Interviewer: What is the target, and where does the binder sit?

Designer: It is a transcriptional regulator, or possibly one domain of it. An antibody Fv covers a short helix and neighbouring strands and loops, a surface mixing charged and hydrophobic side chains with exposed backbone.

Interviewer: The target sequence is: MYLCISGFLRGVNVDDSLKFDLDLKESYNSRILQLLGHRSLNAMAEGEWLLTKEQVIEISKIIGESLPTDLDLFIGVLA

The starting heavy and light chains are: VH: QVQLVQSGAEVKKPGASVKVSCKAFGYTKAYRVNHWVRQAPGQGLEWVGWIYTHKDNTNYAQKFQGRVTMTRDTSISTAYMELSRLRSDDTAVYYCARNKVQKPGYHIWGQGTMVTVSS VL: DIQMTQSPSSVSASVGDRVTIACRASESIDNSLNWYQQRPGKAPQLLIYAADNLESGVPSRFSGSGSGTDFTLTINSLQPEDFATYYCQQSSDLPYTFGGGTKLEIK

The two are predicted to dock like this:
Amino acid sequence: MYLCISGFLRGVNVDDSLKFDLDLKESYNSRILQLLGHRSLNAMAEGEWLLTKEQVIEISKIIGESLPTDLDLFIGVLA
Amino acid sequence: QVQLVQSGAEVKKPGASVKVSCKAFGYTKAYRVNHWVRQAPGQGLEWVGWIYTHKDNTNYAQKFQGRVTMTRDTSISTAYMELSRLRSDDTAVYYCARNKVQKPGYHIWGQGTMVTVSS
Amino acid sequence: DIQMTQSPSSVSASVGDRVTIACRASESIDNSLNWYQQRPGKAPQLLIYAADNLESGVPSRFSGSGSGTDFTLTINSLQPEDFATYYCQQSSDLPYTFGGGTKLEIK
């Protein structure tokens, strides 16, 4: 199992299509799981979780990649 | 407000397959992981698996691995569960249910689809 | 698989009573425990998530407690609409599993 980040337009309504999609290497699992405070990937996999601005910054540092700052970013689990 | 509406009851013979649909109405951005849960008559609840509504990402309980396939059609906001090689002990009500983002637990449920497997 | 054991399997009570329902996990699930109410012929409905968080629209007479392996659902001052079957569910580890249910009947 590994993590994925999905981005959607902010606010209610109109365009609900996926705007950003990034799958993360399994090597990041434990560091990101600890940052987010989820018990395990299995527990986290039940749903999707909105990232805070602070979490986006910290994940960006962990993975060495910039993340969009103008979208709502959610993190979930890929099987 | 979000509502899940499932396809109608089905009667099948052993060895056949069934495909149940679950269509979402309303603000679906907040409900992106679709779970399937079944309940045999007079029995408790059993988790079958999940599918993400925005990509092909599935996970099945081991006992259904090889017999269940979950798919989606995002253009009509619909998730599907197909169960093959049906047996009499697959007789159950099949529910779709979804988490709300940021929260564990299944915050919305479909009305259920009765699948009866009899010879 | 994590086994979820509910007790009692049924309970008979009167309107106004206080009822507690227990749920035990075969291994620690921290707070990853949800409670559902199911009325006959209806889909389950979420009451409590993450052990002790009341779902929106659920009356405050419902409460949850516990962590680790032992959890409790408490219903204070039962109302006629509370007579249903209650299920706990762990969401800590795959496959997600439910307790066997507790049927709450009117005395």

Designer: Numbering is sequential along each chain. All structures and binding effects are computed estimates, untested by experiment.

Interviewer: Does aspartate in place of light-chain Ser92 tighten or loosen the modelled complex?

Designer: It tightens it in the model. This CDR-L3 serine hydrogen-bonds to target Arg39. Aspartate makes a salt bridge there, keeping the backbone bond to target Ala43 but losing that to Ser40. The charge pairing probably explains the gain, and the swap is kept.

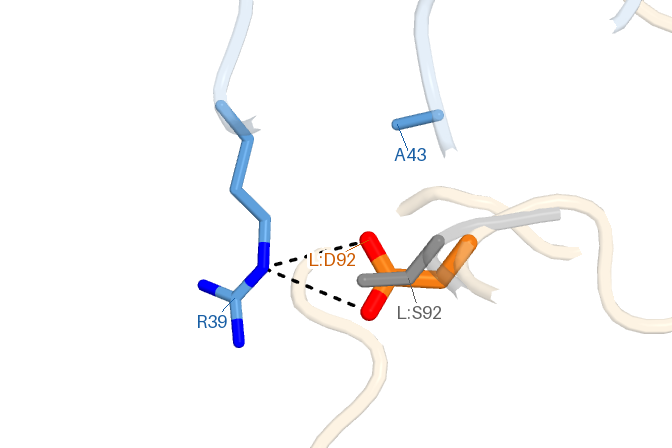
Aspartate (orange) in place of light-chain Ser92 (gray), with target Arg39 and Ala43 (blue). Each close-up shows one of several predicted models, with close polar atoms joined by dashes; the text follows the consensus of the predictions, so the two can differ.

Interviewer: Is histidine in place of heavy-chain Val33 harmful or helpful?

Designer: Neither; the prediction is roughly neutral. In CDR-H1, valine rests against target Gly47, whereas histidine hydrogen-bonds to target Glu48 and the Val77 backbone. Heavy-chain Asn57 loses its own bond to that backbone, so gains and losses may cancel. Valine stays.

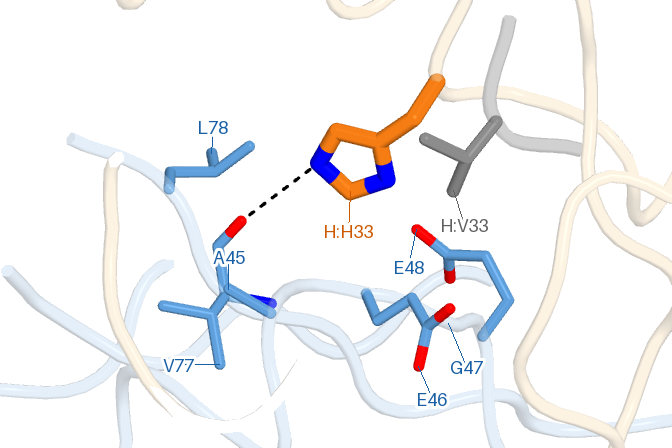
Histidine in place of heavy-chain Val33, with target Gly47, Glu48 and Val77.

Interviewer: True or false: with aspartate in place of heavy-chain His107, the antibody binds less well than the best design so far.

Designer: True, it is predicted to bind less well. Neither residue at this CDR-H3 position touches the target consistently. Heavy-chain Asn59 loses contact with target Ala79, but that offers no clear explanation. Histidine stays.

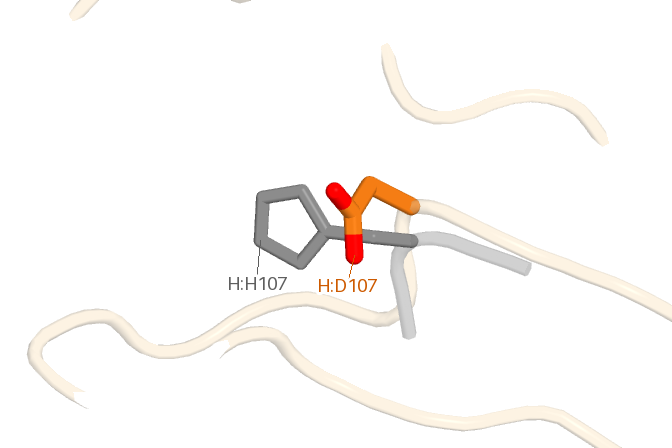
Aspartate in place of heavy-chain His107, with no target residue near enough to draw.

Interviewer: I'm curious whether lysine in place of heavy-chain Tyr52 holds the target more firmly.

Designer: Yes, more firmly in the model. The CDR-H2 tyrosine lies against target Glu48 and Gly76 and hydrogen-bonds to the Val77 backbone. Lysine bonds to the target backbone at both Val77 and Ala45. A flexible, positive side chain plausibly suits these carbonyl oxygens and their acidic surroundings. It is carried forward.

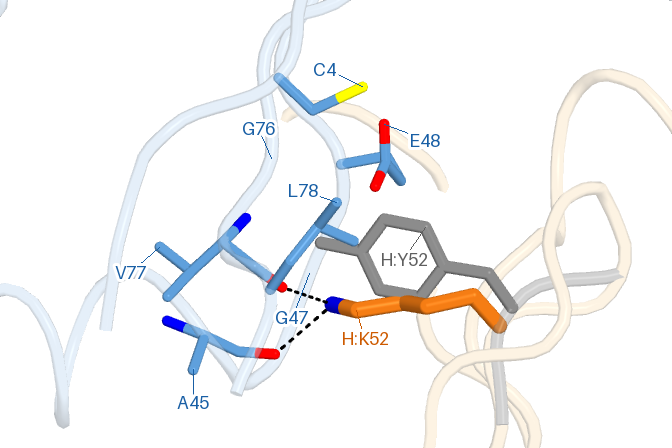
Lysine in place of heavy-chain Tyr52, with target Ala45, Glu48, Gly76 and Val77.

Interviewer: Does isoleucine in place of heavy-chain Asn57 tighten or loosen the complex?

Designer: It loosens the modelled complex. Both side chains reach from CDR-H2 to target Leu78, but isoleucine cannot reproduce asparagine's hydrogen bond to the target's Ala79 backbone. That loss may be the cost, and asparagine stays.

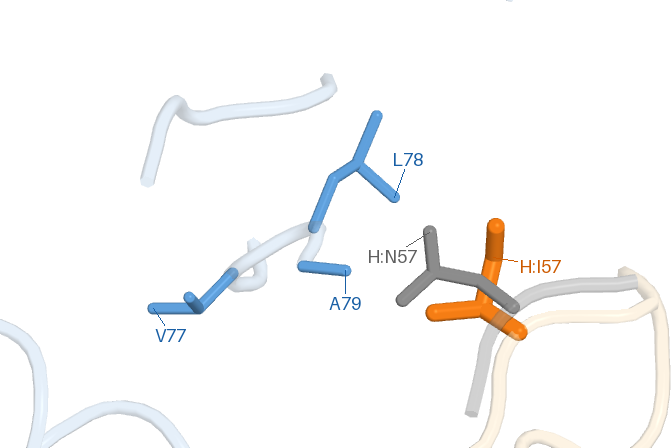
Isoleucine in place of heavy-chain Asn57, with target Leu78 and Ala79.

Interviewer: Is tyrosine in place of heavy-chain His35 harmful or helpful?

Designer: Harmful, by the prediction. Tyrosine keeps this CDR-H1 position's hydrogen bond to the backbone of target Glu46, but loses the packing against that residue, as do heavy-chain Val33 and Tyr106. The larger ring may disturb a close fit, so histidine remains.

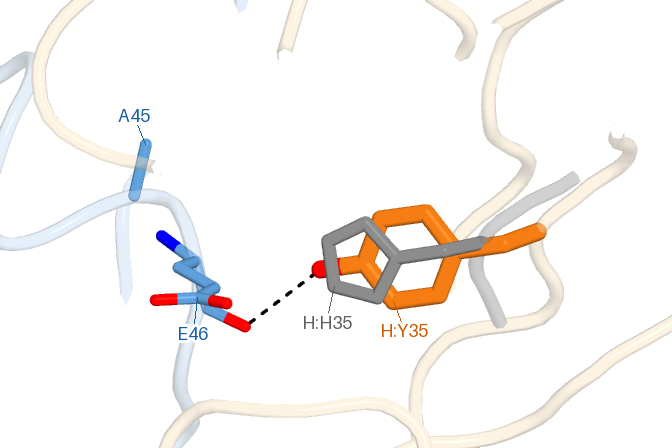
Tyrosine in place of heavy-chain His35, with target Ala45 and Glu46.

Interviewer: True or false: tyrosine in place of heavy-chain Val33 weakens binding relative to the best design so far.

Designer: True, predicted binding is weaker. Valine touches target Glu46 and Gly47; tyrosine spreads further and hydrogen-bonds to the target backbone at Ala45, Gly47 and Val77. However, heavy-chain Lys52 loses its bond to target Ala45, and heavy-chain His35 and His54 lose packing. The ring seems to gain contacts at its neighbours' expense, and it is dropped.

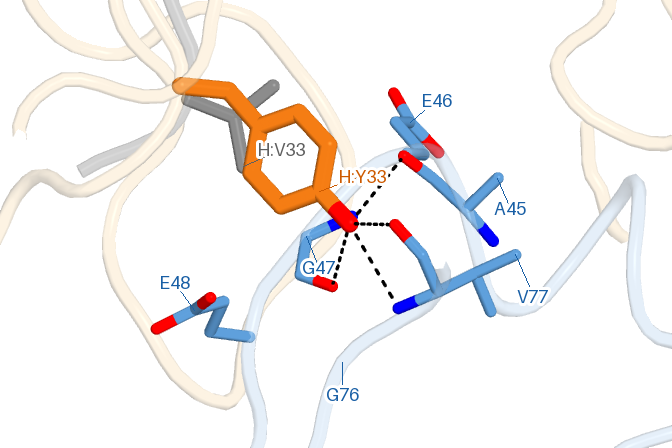
Tyrosine in place of heavy-chain Val33, with target Ala45 through Glu48 and Val77.

Interviewer: I'd like to know whether lysine in place of light-chain Leu94 leaves the target bound more firmly.

Designer: No, less firmly in the model. The CDR-L3 leucine sits against target Asn42, which lysine only grazes. Heavy-chain Lys52 also loses its bonds to the target backbone at Ala45 and Val77. Positive charge may be unwelcome here, and the swap is set aside.

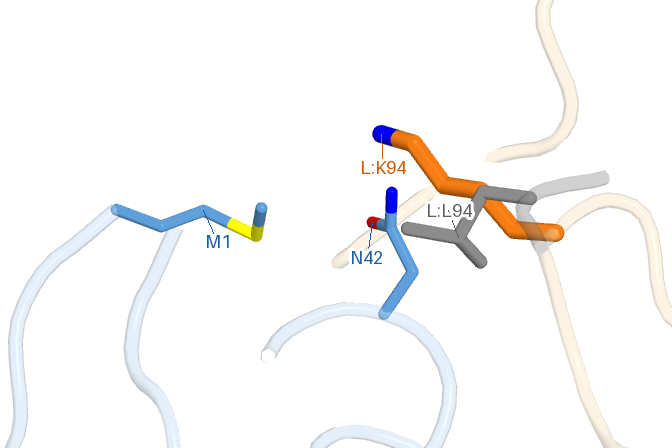
Lysine in place of light-chain Leu94, with target Met1 and Asn42.

Interviewer: Does glutamate in place of light-chain Leu94 tighten or loosen the complex?

Designer: It tightens the computed complex. Glutamate gives up leucine's packing and merely brushes target Met1, Asn42 and Ala45, so the contacts don't explain the gain. The contrast with lysine suggests a preference for negative charge. Glutamate is kept.

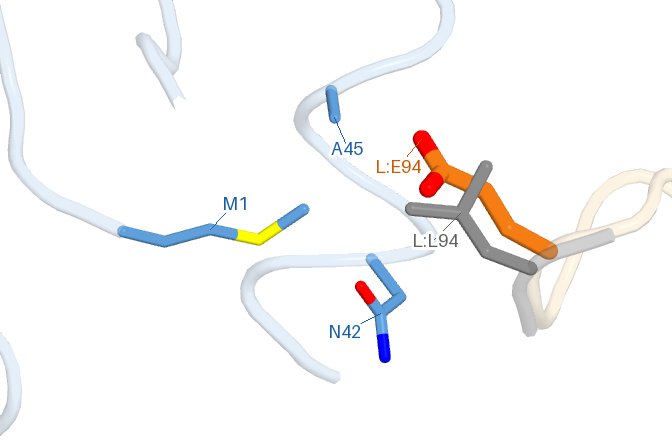
Glutamate in place of light-chain Leu94, with target Met1, Asn42 and Ala45.

Interviewer: Is glycine in place of heavy-chain Val33 harmful or helpful?

Designer: Very harmful, the model predicts. Glycine's backbone hydrogen-bonds to target Glu48, but valine's packing against target Glu46 and Gly47 disappears, and heavy-chain His35 loses its hold on that same Glu46. With histidine tolerated and tyrosine worse, the position seems to need a medium-sized side chain. Valine stays.

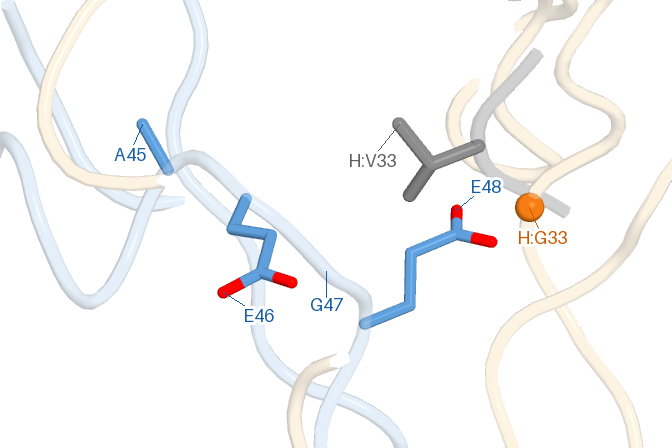
Glycine in place of heavy-chain Val33, with target Glu46, Gly47 and Glu48.

Interviewer: True or false: with lysine in place of heavy-chain Asn99, binding falls below that of the best design so far.

Designer: True, it is expected to fall. This CDR-H3 asparagine hydrogen-bonds to the backbone of target Glu46. Lysine lies along target Glu46, Gly47 and Trp49 with neither that bond nor a salt bridge, perhaps leaving its charge without a partner. Asparagine is retained.

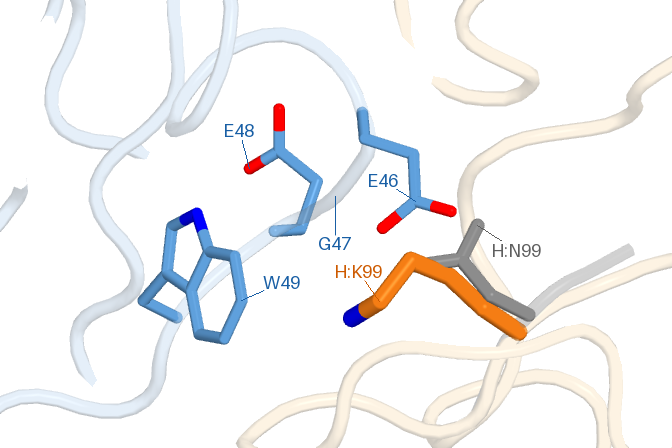
Lysine in place of heavy-chain Asn99, with target Glu46, Gly47 and Trp49.

Interviewer: I wonder whether histidine in place of heavy-chain Gly105 gives a firmer hold.

Designer: No, the predicted hold is far weaker. Glycine's backbone hydrogen-bonds to target Glu46, while histidine makes no lasting target contact. CDR-H3 may need glycine's small size or backbone freedom to offer that bond. Glycine stays.

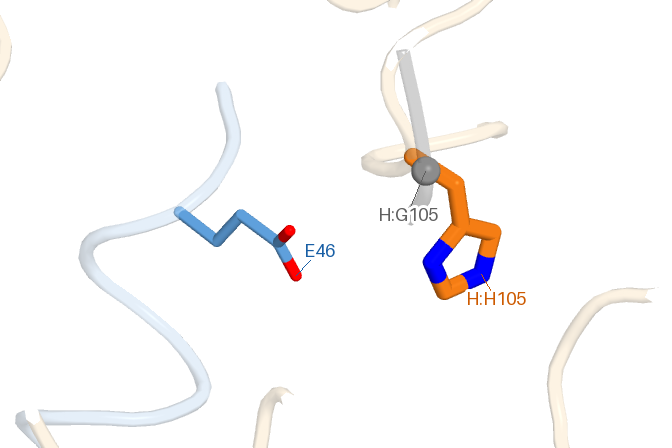
Histidine in place of heavy-chain Gly105, with target Glu46.

Interviewer: Does lysine in place of light-chain Tyr96 tighten or loosen the complex?

Designer: It loosens it in the model. The CDR-L3 tyrosine leans on target Glu46 and hydrogen-bonds to the target backbone at Asn42 and Glu46. Lysine keeps only the Asn42 bond. A positive charge apparently cannot replace the ring's fit, so tyrosine remains.

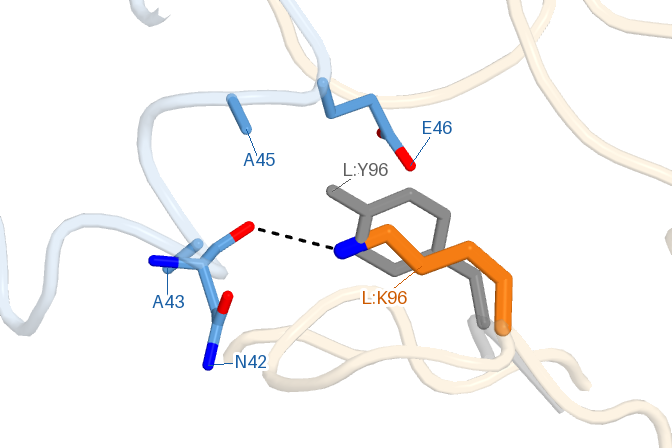
Lysine in place of light-chain Tyr96, with target Asn42 and Glu46.

Interviewer: Is tyrosine in place of heavy-chain Pro104 harmful or helpful?

Designer: It is predicted to be very harmful. Proline only skims target Glu46 and Trp49, whereas tyrosine presses against that tryptophan and hydrogen-bonds to target His38. Yet heavy-chain Asn57 and Asn99 lose their bonds to the target backbone. Proline's rigidity may hold CDR-H3 in shape, and it stays.

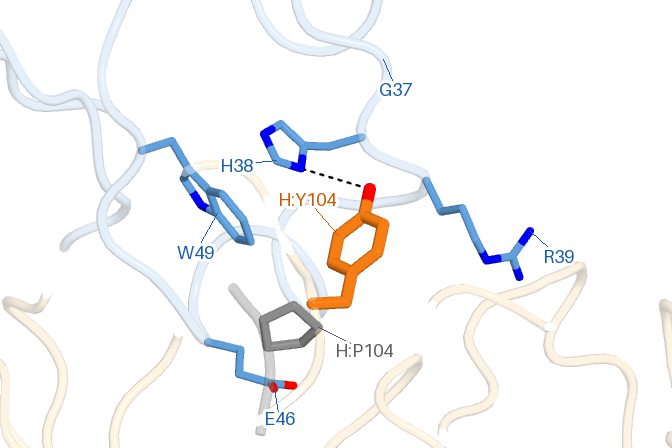
Tyrosine in place of heavy-chain Pro104, with target His38, Glu46 and Trp49.

Interviewer: True or false: with isoleucine in place of heavy-chain Lys52, the antibody binds less well than the best design so far.

Designer: True, according to the model. By now, lysine hydrogen-bonds to the target backbone at Ala45, Gly47 and Val77 and forms a salt bridge with target Glu48. Isoleucine scarcely reaches target Val77 and Leu78. It probably lacks both the length and the charge this spot favors. Lysine stays.

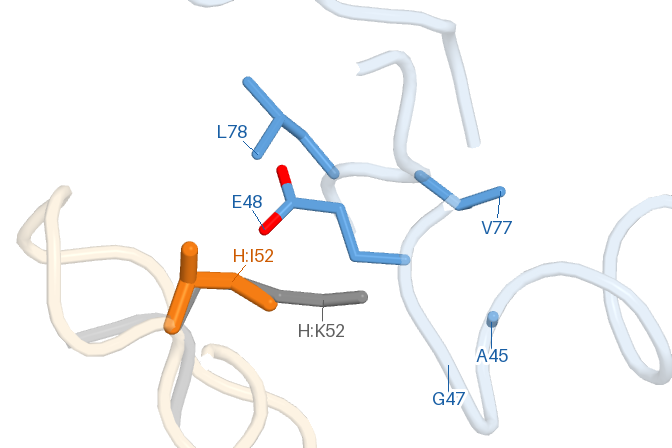
Isoleucine in place of heavy-chain Lys52, with target Ala45, Gly47, Glu48, Val77 and Leu78.

Interviewer: I'm curious whether tyrosine in place of heavy-chain Ala30 leaves the target bound more firmly.

Designer: Yes, far more firmly in the prediction. The CDR-H1 alanine has no consistent target contact, while tyrosine reaches target Phe74. Heavy-chain Tyr27 also gains contacts with target Asn13 and Asp16. Aromatic packing and a better-seated loop probably both contribute, and the swap is kept.

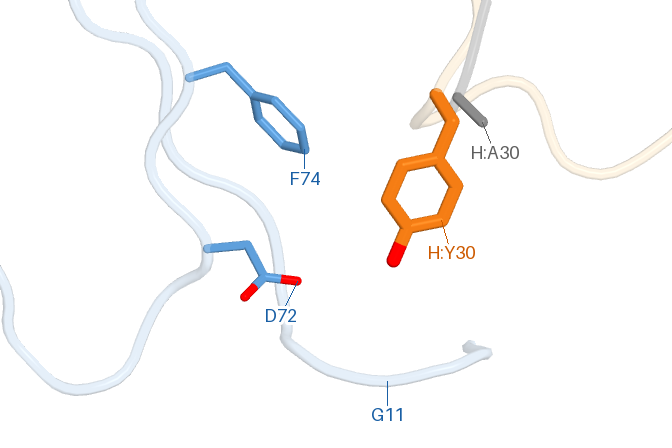
Tyrosine in place of heavy-chain Ala30, with target Gly11, Asp72 and Phe74.

Interviewer: Which design is best overall?

Designer: The one combining light-chain Asp92 and Glu94 with heavy-chain Lys52 and Tyr30. It is predicted to bind far better than the start, with a confidently modelled interface.

Its sequence is: VH: QVQLVQSGAEVKKPGASVKVSCKAFGYTKYYRVNHWVRQAPGQGLEWVGWIKTHKDNTNYAQKFQGRVTMTRDTSISTAYMELSRLRSDDTAVYYCARNKVQKPGYHIWGQGTMVTVSS VL: DIQMTQSPSSVSASVGDRVTIACRASESIDNSLNWYQQRPGKAPQLLIYAADNLESGVPSRFSGSGSGTDFTLTINSLQPEDFATYYCQQSDDEPYTFGGGTKLEIK

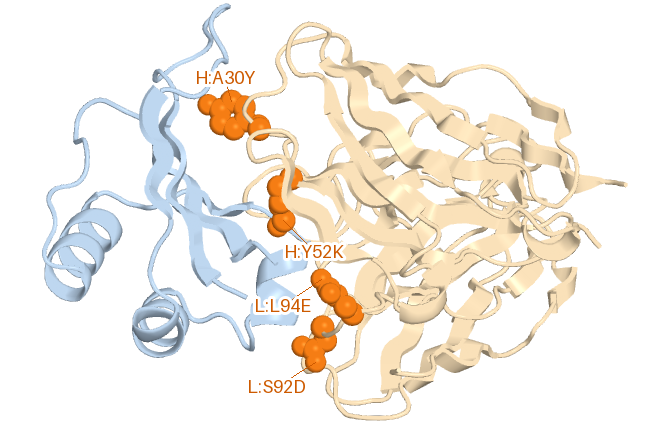
The whole final complex, with the target pale blue, the binder pale orange and the changed side chains as orange spheres.

Interviewer: What does this target want from a binder?

Designer: The predictions favor a close fit around target Glu46 and Gly47, provided by heavy-chain His35, Asn99, Gly105, Tyr106 and a medium-sized residue at 33, together with light-chain Tyr96. They favor hydrogen bonds to the target's exposed backbone, from a long, positive side chain at heavy-chain 52 and an amide at 57.

Further out, they favor an aromatic ring at heavy-chain 30 against target Phe74, an acid at light-chain 92 facing target Arg39, and another acid at light-chain 94, for less clear reasons. Heavy-chain Lys29, Arg32 and Lys55 also pair with target acids in the model, though no swap probes them.

The predictions argue against tyrosine at heavy-chain 33 or 35, glycine at 33, isoleucine at 52 or 57, aspartate at 107, and bulky replacements for heavy-chain Pro104 or Gly105. They also disfavor lysine at heavy-chain 99 and light-chain 94 or 96: even on this acidic surface, added positive charge seems to help only where it fits and reaches suitable partners.